The target was an HTH gntR-type domain-containing protein.

Target sequence: MVRVDPNSSVPPFEQVRTAYAERINDGTLPVGAKLPTVRKLAEDLGIAPNTVAKAYRELEEAGLIETRGRAGTFVSAVGDESRERARQAAADYAALTRKLGLGRDEAKAIVDAALG

Starting binder sequence: DEEELLAWILMRLWKYVYFELKEAIKNGASEEVLEMLRRNLARIDEARAKPGKTREEVLEFVKEIRKDVEGYPEVSEDLKEEIEDAIAILESQ

Co-folded model of the target and the binder:
Amino acid sequence: MVRVDPNSSVPPFEQVRTAYAERINDGTLPVGAKLPTVRKLAEDLGIAPNTVAKAYRELEEAGLIETRGRAGTFVSAVGDESRERARQAAADYAALTRKLGLGRDEAKAIVDAALG
Amino acid sequence: DEEELLAWILMRLWKYVYFELKEAIKNGASEEVLEMLRRNLARIDEARAKPGKTREEVLEFVKEIRKDVEGYPEVSEDLKEEIEDAIAILESQ
């Protein structure tokens, strides 16, 4: 259940976005799960449809949900593929660092720097 | 950002009309329904390409699509619902 605290210093759209992102990332909302329509969720939460739309747009930009054009918005399989690509890239990097003779701490520092 | 919101609404509407057209072709819908869907798909493409579009302009445009769609009872509830979602978003605030 997504809820919004109107007294929070966190904007309502961000509360909605974060709540869905957390549920998607922890598997509570699995790949292929259908999200409510914008109107339905706005009504349930007592917030403006525009606020829900902003949250959904940001979730879609992040690759966590997608519009299928059938009956709404779904948890995206693309996010799982992205994690697999990231895991593979990390494995490739680890192999490269071993080939170059880089120590574990130095290899981590290089990644930290690249991530900002 | 208002411009990003409008672009998002129009892209979502495009996807719904596109899918509706594909299903209508698959299911052998009348040429009148197919032409209505094709016409509106083209109109959405034009609206998406228009620079400096306003919330009011997009709202009136979506209402025109609703009027077209209302003339064809065989149009899916999914498309009708997305049209109403778009209008509700555009009328909020």

Every structure and outcome here was predicted by a model, and none has been tested experimentally.

## Mutant 1: Y16F/E81Q

With Y16F/E81Q the modelled interface deteriorated, so the starting design remained the parent sequence. Tyr16, on the binder's first helix, had rested against target Thr67, Gly69 and Arg70, while Glu81, on its fourth helix, touched target Thr37. The mutations removed a hydroxyl and a negative charge, but the mutant could not be placed reliably, leaving the cause unclear.

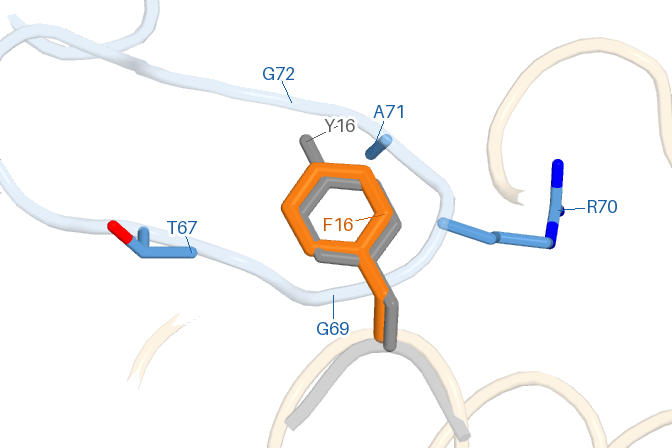
Y16F near target Thr67, Gly69 and Arg70, with the old side chain in gray, the new one in orange and target residues in blue. The close-ups each come from a single predicted structure, whose polar contacts are dashed; the text goes by what most predictions agree on, which may be fewer bonds.

## Mutant 2: E81H/S92L

E81H/S92L made the modelled interface deteriorate sharply. Binder Ser92 had sat against target Pro49 and hydrogen-bonded to the backbone of target Asn50. Leucine is bulkier and has no hydroxyl to make that bond, which may explain why no dependable binding mode emerged. Replacing binder Glu81 could also have contributed.

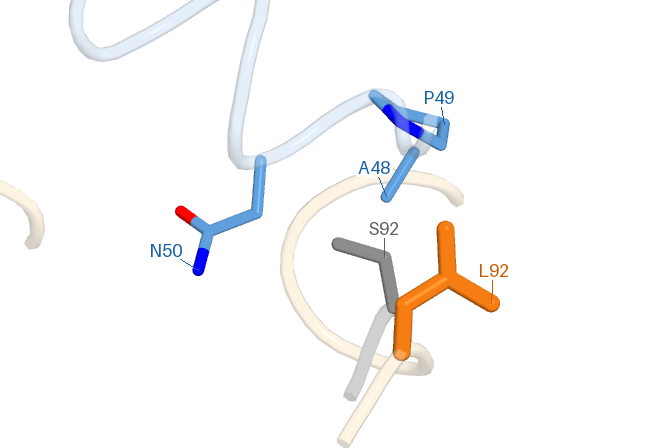
S92L laid onto the earlier design's pose, beside target Ala48, Pro49 and Asn50.

## Mutant 3: K15Q/F19E

K15Q/F19E left the modelled interface about the same and was not kept. Binder Lys15 had formed a salt bridge with target Glu60, which neutral glutamine could not replace. Binder Glu19 lay against target Gly69 and Arg70, and that arginine gained a salt bridge to binder Glu20 and a hydrogen bond to binder Ser76. The gains may have offset the loss.

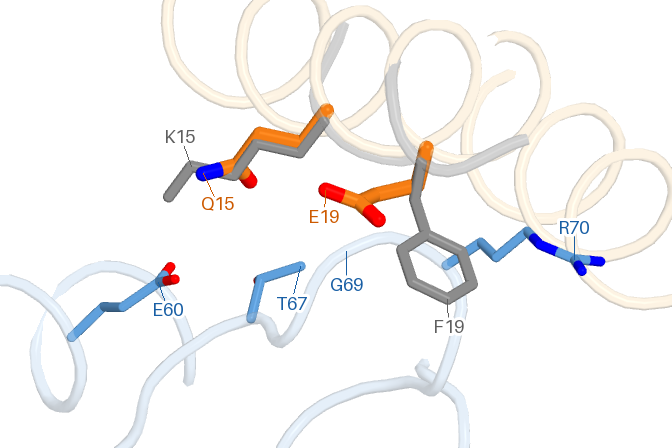
K15Q/F19E with target Glu60, Thr67, Gly69 and Arg70.

## Mutant 4: E4R/Y16F

The modelled interface improved with E4R/Y16F, which became the parent sequence. Binder Glu4 had paired with target Arg57 but also sat near the negative charge of target Glu61. Arginine reversed the arrangement, forming a salt bridge with Glu61 while lying against the like-charged Arg57, which found a new partner in binder Asp1.

Binder Phe16 kept the tyrosine's contacts, suggesting that the hydroxyl was dispensable. Y16F had also been part of mutant 1, so the different outcomes point to the accompanying mutations.

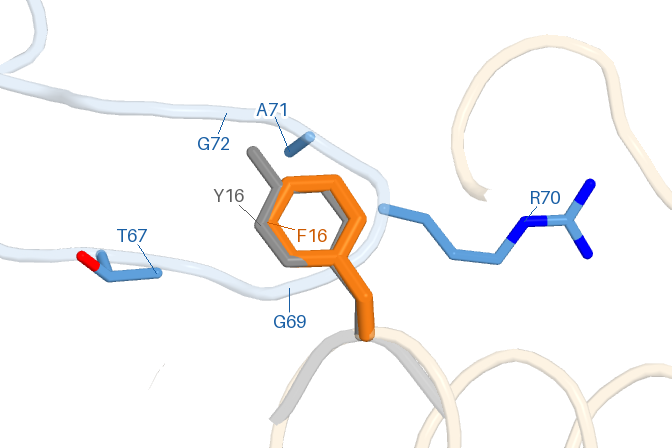
Y16F beside target Thr67 and the stretch from Gly69 to Gly72.

## Mutant 5: E23Y/Q93L

Adding E23Y/Q93L improved the modelled interface again, and both mutations were carried forward. Binder Tyr23 lay against target Arg70, offering an aromatic ring of the kind that suits arginine's flat, charged end. At the binder's C-terminus, Leu93 settled against target Asn50, which glutamine had only grazed. Binder Ile89 also reached that asparagine, and binder Ser92 added hydrogen bonds to it. Either site could have supplied the benefit.

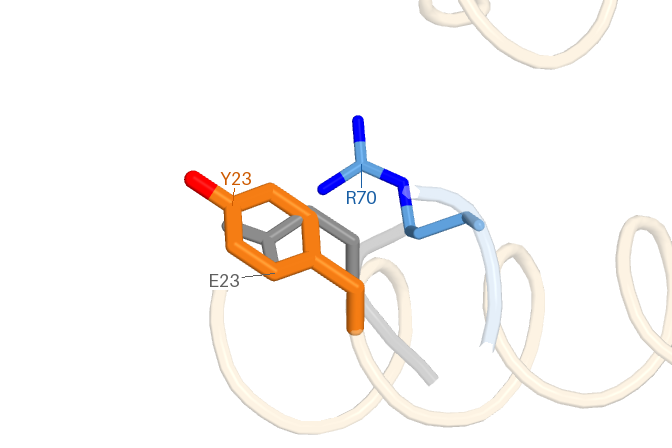
E23Y next to target Arg70.

## Mutant 6: F19Q/Y23Q

F19Q/Y23Q caused the modelled interface to deteriorate. Both binder glutamines still reached target Arg70, and Gln19 also kept the contact with target Gly69, so the contacts alone do not explain the result. Flexible, polar side chains may have covered this loop less effectively than the pair of rings.

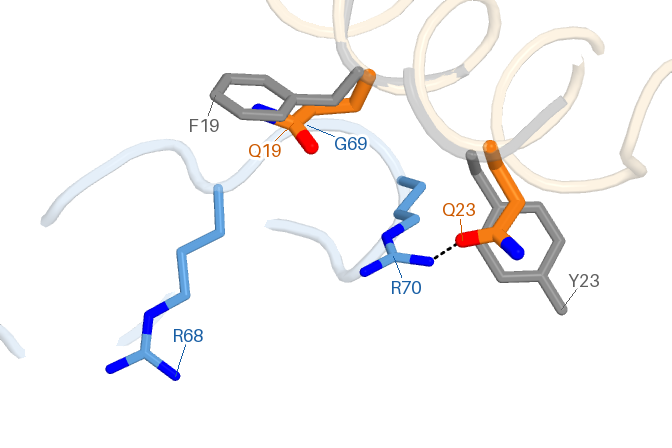
F19Q/Y23Q alongside target Arg68, Gly69 and Arg70.

## Mutant 7: L5F/D78M

Under L5F/D78M, the modelled interface deteriorated. Both new side chains actually touched more of the target: binder Phe5 extended beyond target Ala53 to Lys54 and Arg57, and binder Met78 beyond target Arg70 to Ala71 and Gly72. However, binder Arg4 lost its contacts with target Arg57 and Glu61, and binder Trp8 came away from target Tyr56. The added bulk may have disturbed more useful interactions than it created.

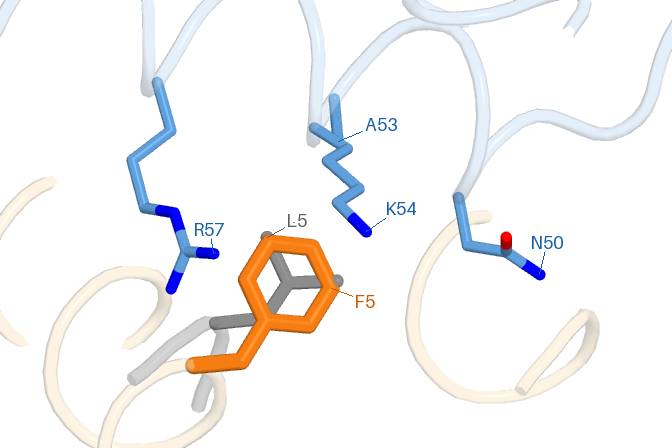
L5F among target Asn50, Ala53, Lys54 and Arg57.

## Mutant 8: F16M/Y23E

The modelled interface also deteriorated with F16M/Y23E. Binder Phe16 had spanned target Thr67, Arg70 and Gly72, whereas methionine touched Gly69 and Arg70. Binder Glu23 made no lasting contact, although its charge complemented target Arg70. This region seemed to suit aromatic side chains at these positions, though the two effects could not be separated.

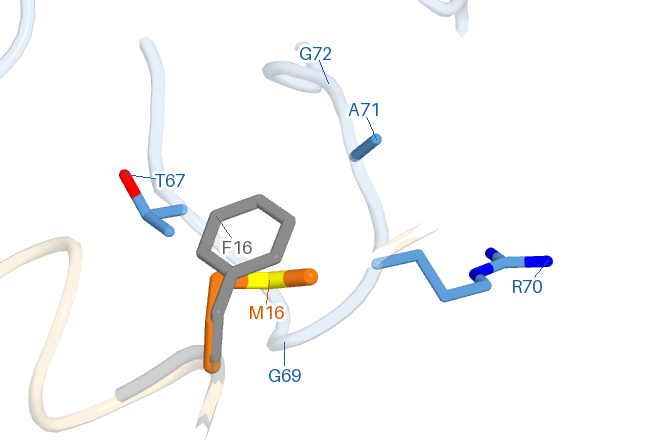
F16M with target Thr67, Gly69, Arg70 and Gly72.

## Mutant 9: L5I/E81K

L5I/E81K brought a large deterioration in the modelled interface. Binder Ile5 kept its contact with target Ala53 and added Arg57. Binder Lys81 only brushed target Arg39, but it put a positive charge where a negative one had been, so repulsion is a plausible cause. Binder Glu84 also lost contact with that arginine, and the backbone of binder Ser92 lost its hydrogen bond to target Asn50.

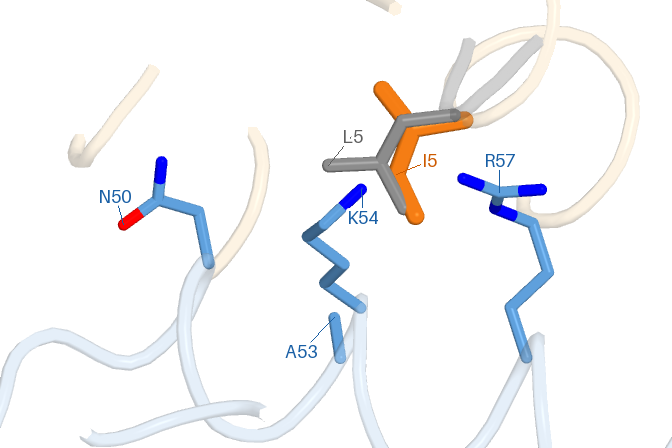
L5I near target Asn50, Ala53, Lys54 and Arg57.

## Mutant 10: R12E/E81K

After the double charge reversal R12E/E81K, the modelled interface deteriorated severely. Binder Arg12 had hydrogen-bonded to Thr67 and Thr73 on the target's strands, a role that the shorter glutamate, unable to donate such bonds, would struggle to fill. No trustworthy arrangement was predicted, and with E81K present again, the blame could not be assigned to R12E alone.

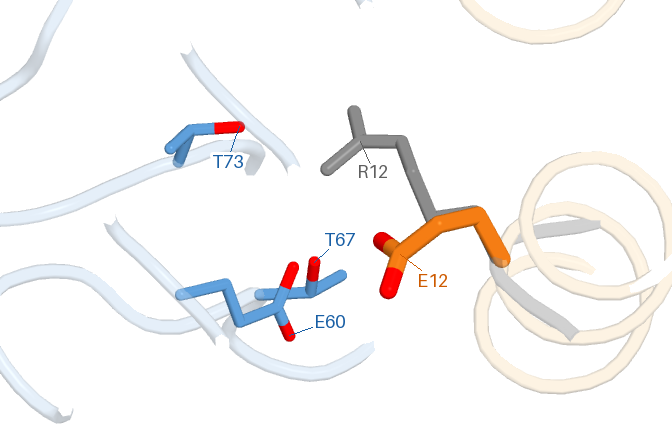
R12E overlaid on the earlier design's pose, with target Glu60, Thr67 and Thr73.

## Mutant 11: F19L/D85W

F19L/D85W likewise produced a steep deterioration of the modelled interface. Binder Asp85 had hydrogen-bonded to the backbone of target Val38 and Arg39 and formed a salt bridge with Arg39. A small carboxylate suits the exposed backbone NH groups at the start of a helix, and a bulky, neutral tryptophan cannot mimic it. That probably contributed to the mutant's uncertain placement, although it had also lost the binder's Phe19 ring.

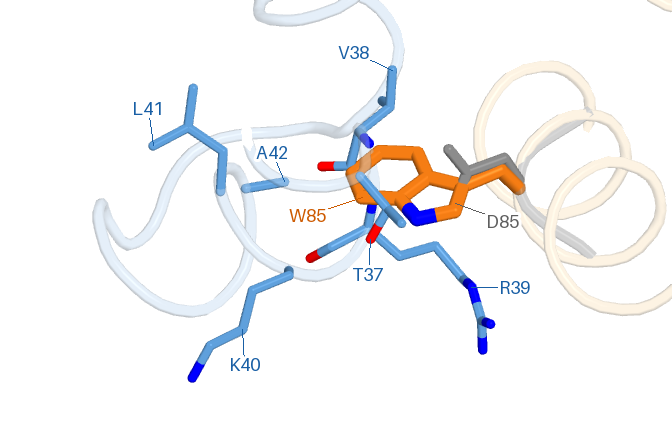
D85W laid onto the earlier design's pose, by target Thr37, Val38 and Arg39.

## Mutant 12: L5I/F19I

With L5I/F19I, the modelled interface deteriorated. Binder Ile19 retained the contacts with target Gly69 and Arg70. Binder Ile5 again reached target Arg57, while binder Arg4 lost its hold there. Isoleucine branches close to the backbone and is less comfortable in a helix than leucine, which may have mattered, but the contacts offered no clear verdict.

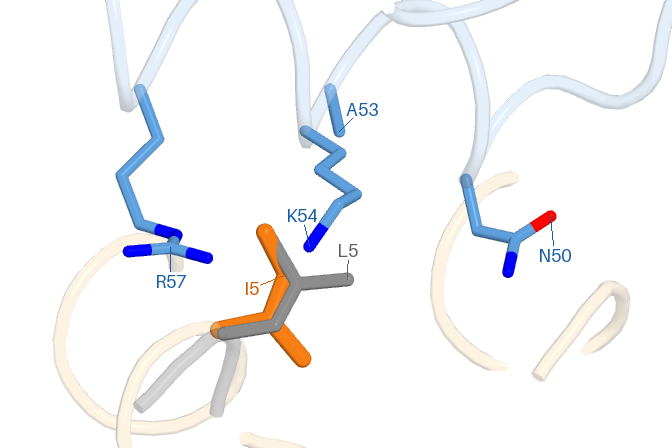
L5I beside target Ala53, Lys54 and Arg57.

## Mutant 13: W8Y/S92L

The modelled interface deteriorated greatly with W8Y/S92L. Binder Trp8 had nestled against target Ala53, Tyr56 and Arg57 while hydrogen-bonding to Glu60, and tyrosine's smaller ring may not manage both jobs. The mutant had no convincing position on the target. S92L had already accompanied a similar result, however, so this was weak evidence about the tryptophan itself.

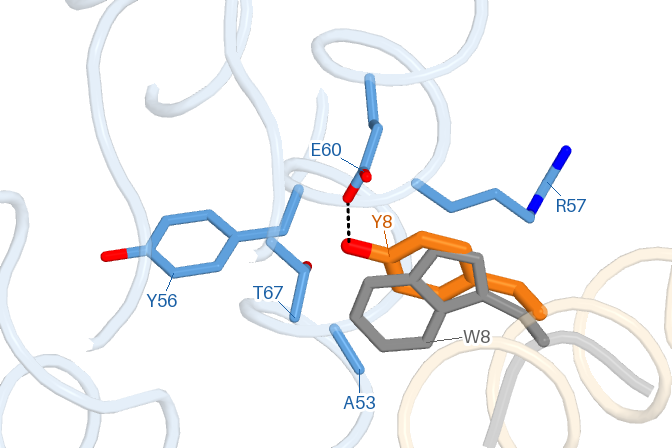
W8Y with target Ala53, Tyr56, Arg57 and Glu60.

## Mutant 14: W8L/A88V

W8L/A88V led to another major deterioration in the modelled interface, with no reliable complex to inspect. Leucine lacks both the broad face and the hydrogen-bond donor of binder Trp8. Binder Ala88 had fitted against target Arg39 and Pro49, where valine may have been too large. Either change could have spoiled the fit.

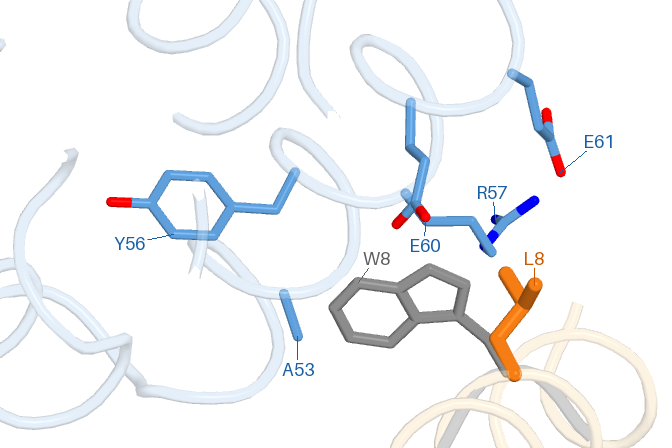
W8L superimposed on the earlier design's pose, near target Ala53, Tyr56, Arg57 and Glu60.

## Mutant 15: D1W/R12N

With D1W/R12N, the modelled interface deteriorated dramatically, and the binder's placement became uncertain. Binder Asp1 had only skimmed target Arg57, making the loss of binder Arg12 the likelier cause. Asparagine can form hydrogen bonds but is probably too short to reach target Thr67 and Thr73. An effect of the new tryptophan could not be excluded.

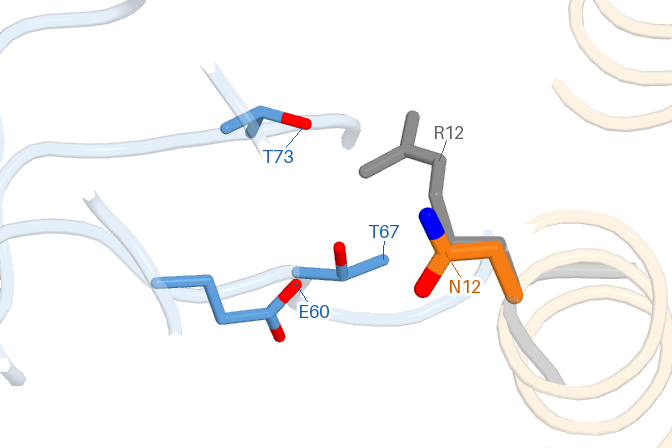
R12N with target Glu60, Thr67 and Thr73.

## Mutant 16: F19G/D78E

F19G/D78E improved the modelled interface and became the new parent sequence. Binder Gly19 made only glancing contact with target Gly69 and Arg70, and binder Glu78 scarcely met Arg70. Meanwhile, binder Phe16 gained contact with target Gly69, and binder Asp85 packed against target Arg39. Removing a large ring may have let neighbouring residues settle, but glycine usually destabilizes helices, and the contacts did not reveal which mutation helped.

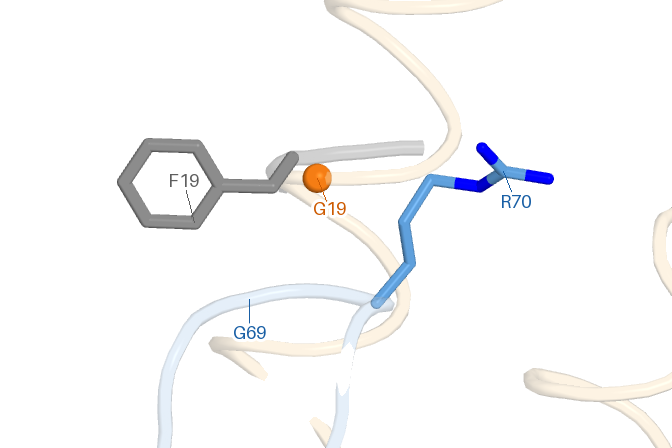
F19G beside target Gly69 and Arg70.

## Mutant 17: R4E/E81D

The modelled interface was essentially unchanged by R4E/E81D, so the parent sequence stayed. Binder Arg4 had by then only been leaning on target Arg57, and glutamate restored a salt bridge there. Binder Asp81 formed another with target Arg39. Both pairings looked favorable, yet together they brought no clear predicted gain.

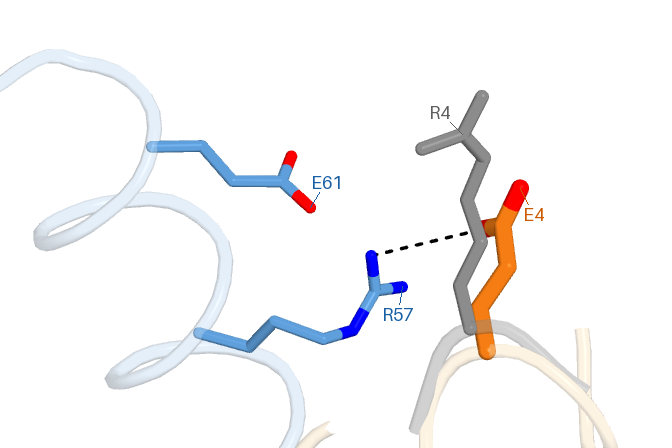
R4E with target Arg57 and Glu61.

## Mutant 18: F16S/L93N

F16S/L93N made the modelled interface deteriorate. Binder Phe16 had covered target Thr67, Gly69, Arg70 and Gly72, but serine reached only Arg70, and binder Asn93 hardly met target Asn50. Binder Arg12 also lost its hydrogen bond to target Thr67, and binder Lys15 its salt bridge to target Glu60. The larger hydrophobic side chains may have helped hold these polar contacts in place.

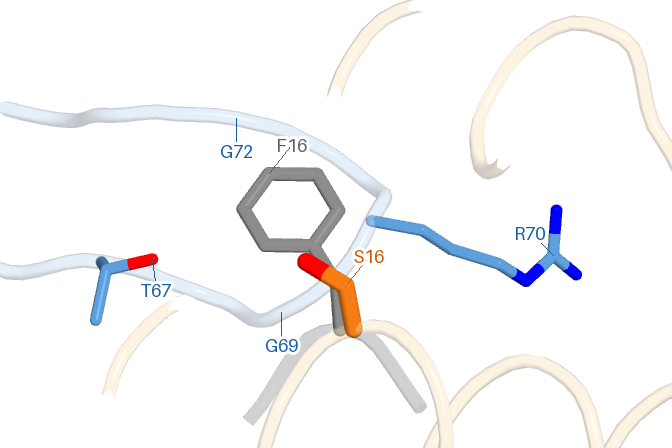
F16S among target Thr67, Gly69, Arg70 and Gly72.

## Mutant 19: W8N/E84D

W8N/E84D caused the modelled interface to deteriorate heavily, leaving no well-defined binding mode. Asparagine offers little of the surface that binder Trp8 laid against the target helix, and shortening binder Glu84 may have withdrawn it from target Arg39. Every replacement of Trp8 had thus fared badly, though always alongside another mutation.

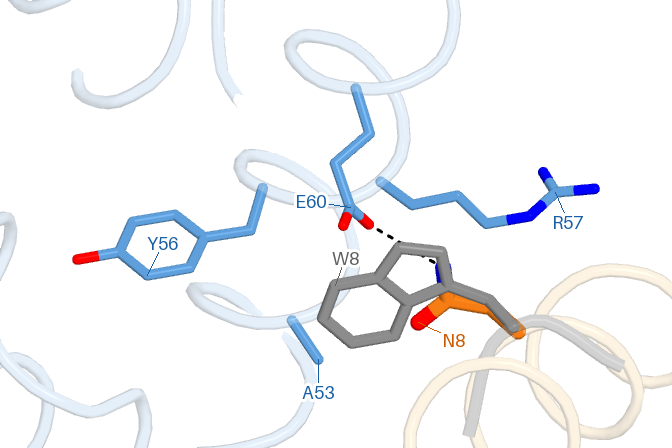
W8N near target Ala53, Tyr56, Arg57 and Glu60.

## The resulting design

The best design was mutant 16, which carried E4R/Y16F/F19G/E23Y/D78E/Q93L. Its modelled interface was greatly improved over the start and was predicted with confidence.

Final binder sequence: DEERLLAWILMRLWKFVYGELKYAIKNGASEEVLEMLRRNLARIDEARAKPGKTREEVLEFVKEIRKDVEGYPEVSEELKEEIEDAIAILESL

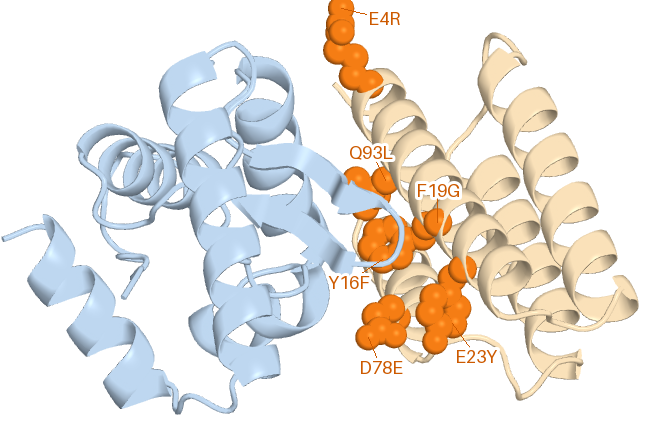
The whole final complex, with the target in pale blue, the binder in pale orange and side chains that differ from the start as orange spheres.

## What this target wants from a binder

The predictions favored an interface carried by two binder helices. On the first, they preferred a large ring with a hydrogen-bond donor at Trp8, facing target Ala53, Tyr56, Arg57 and Glu60, and a long donor at binder Arg12, reaching target Thr67 and Thr73. Aromatic rings at binder Phe16 and Tyr23 suited the region around target Arg70. Binder Leu5 and Lys15 added contacts with target Ala53 and Glu60, respectively, while binder position 4 tolerated either charge and position 19 needed no ring.

On the fourth helix, the predictions favored a small acid at binder Asp85 for the backbone of target Val38 and Arg39. They also favored compact hydrophobic packing from binder Ala88 and Ile89 around target Pro49, with the small hydroxyl side chain of binder Ser92 and the hydrophobic Leu93 just past the helix meeting target Asn50.

Because mutations came in pairs, individual preferences remain inferences. Still, the predictions argued against replacing binder Trp8, Arg12, Asp85 or Ser92, removing the ring at position 16, or putting a positive charge at position 81, near target Arg39. Extra contacts alone did not ensure a better modelled interface, and every improvement left those central residues in place.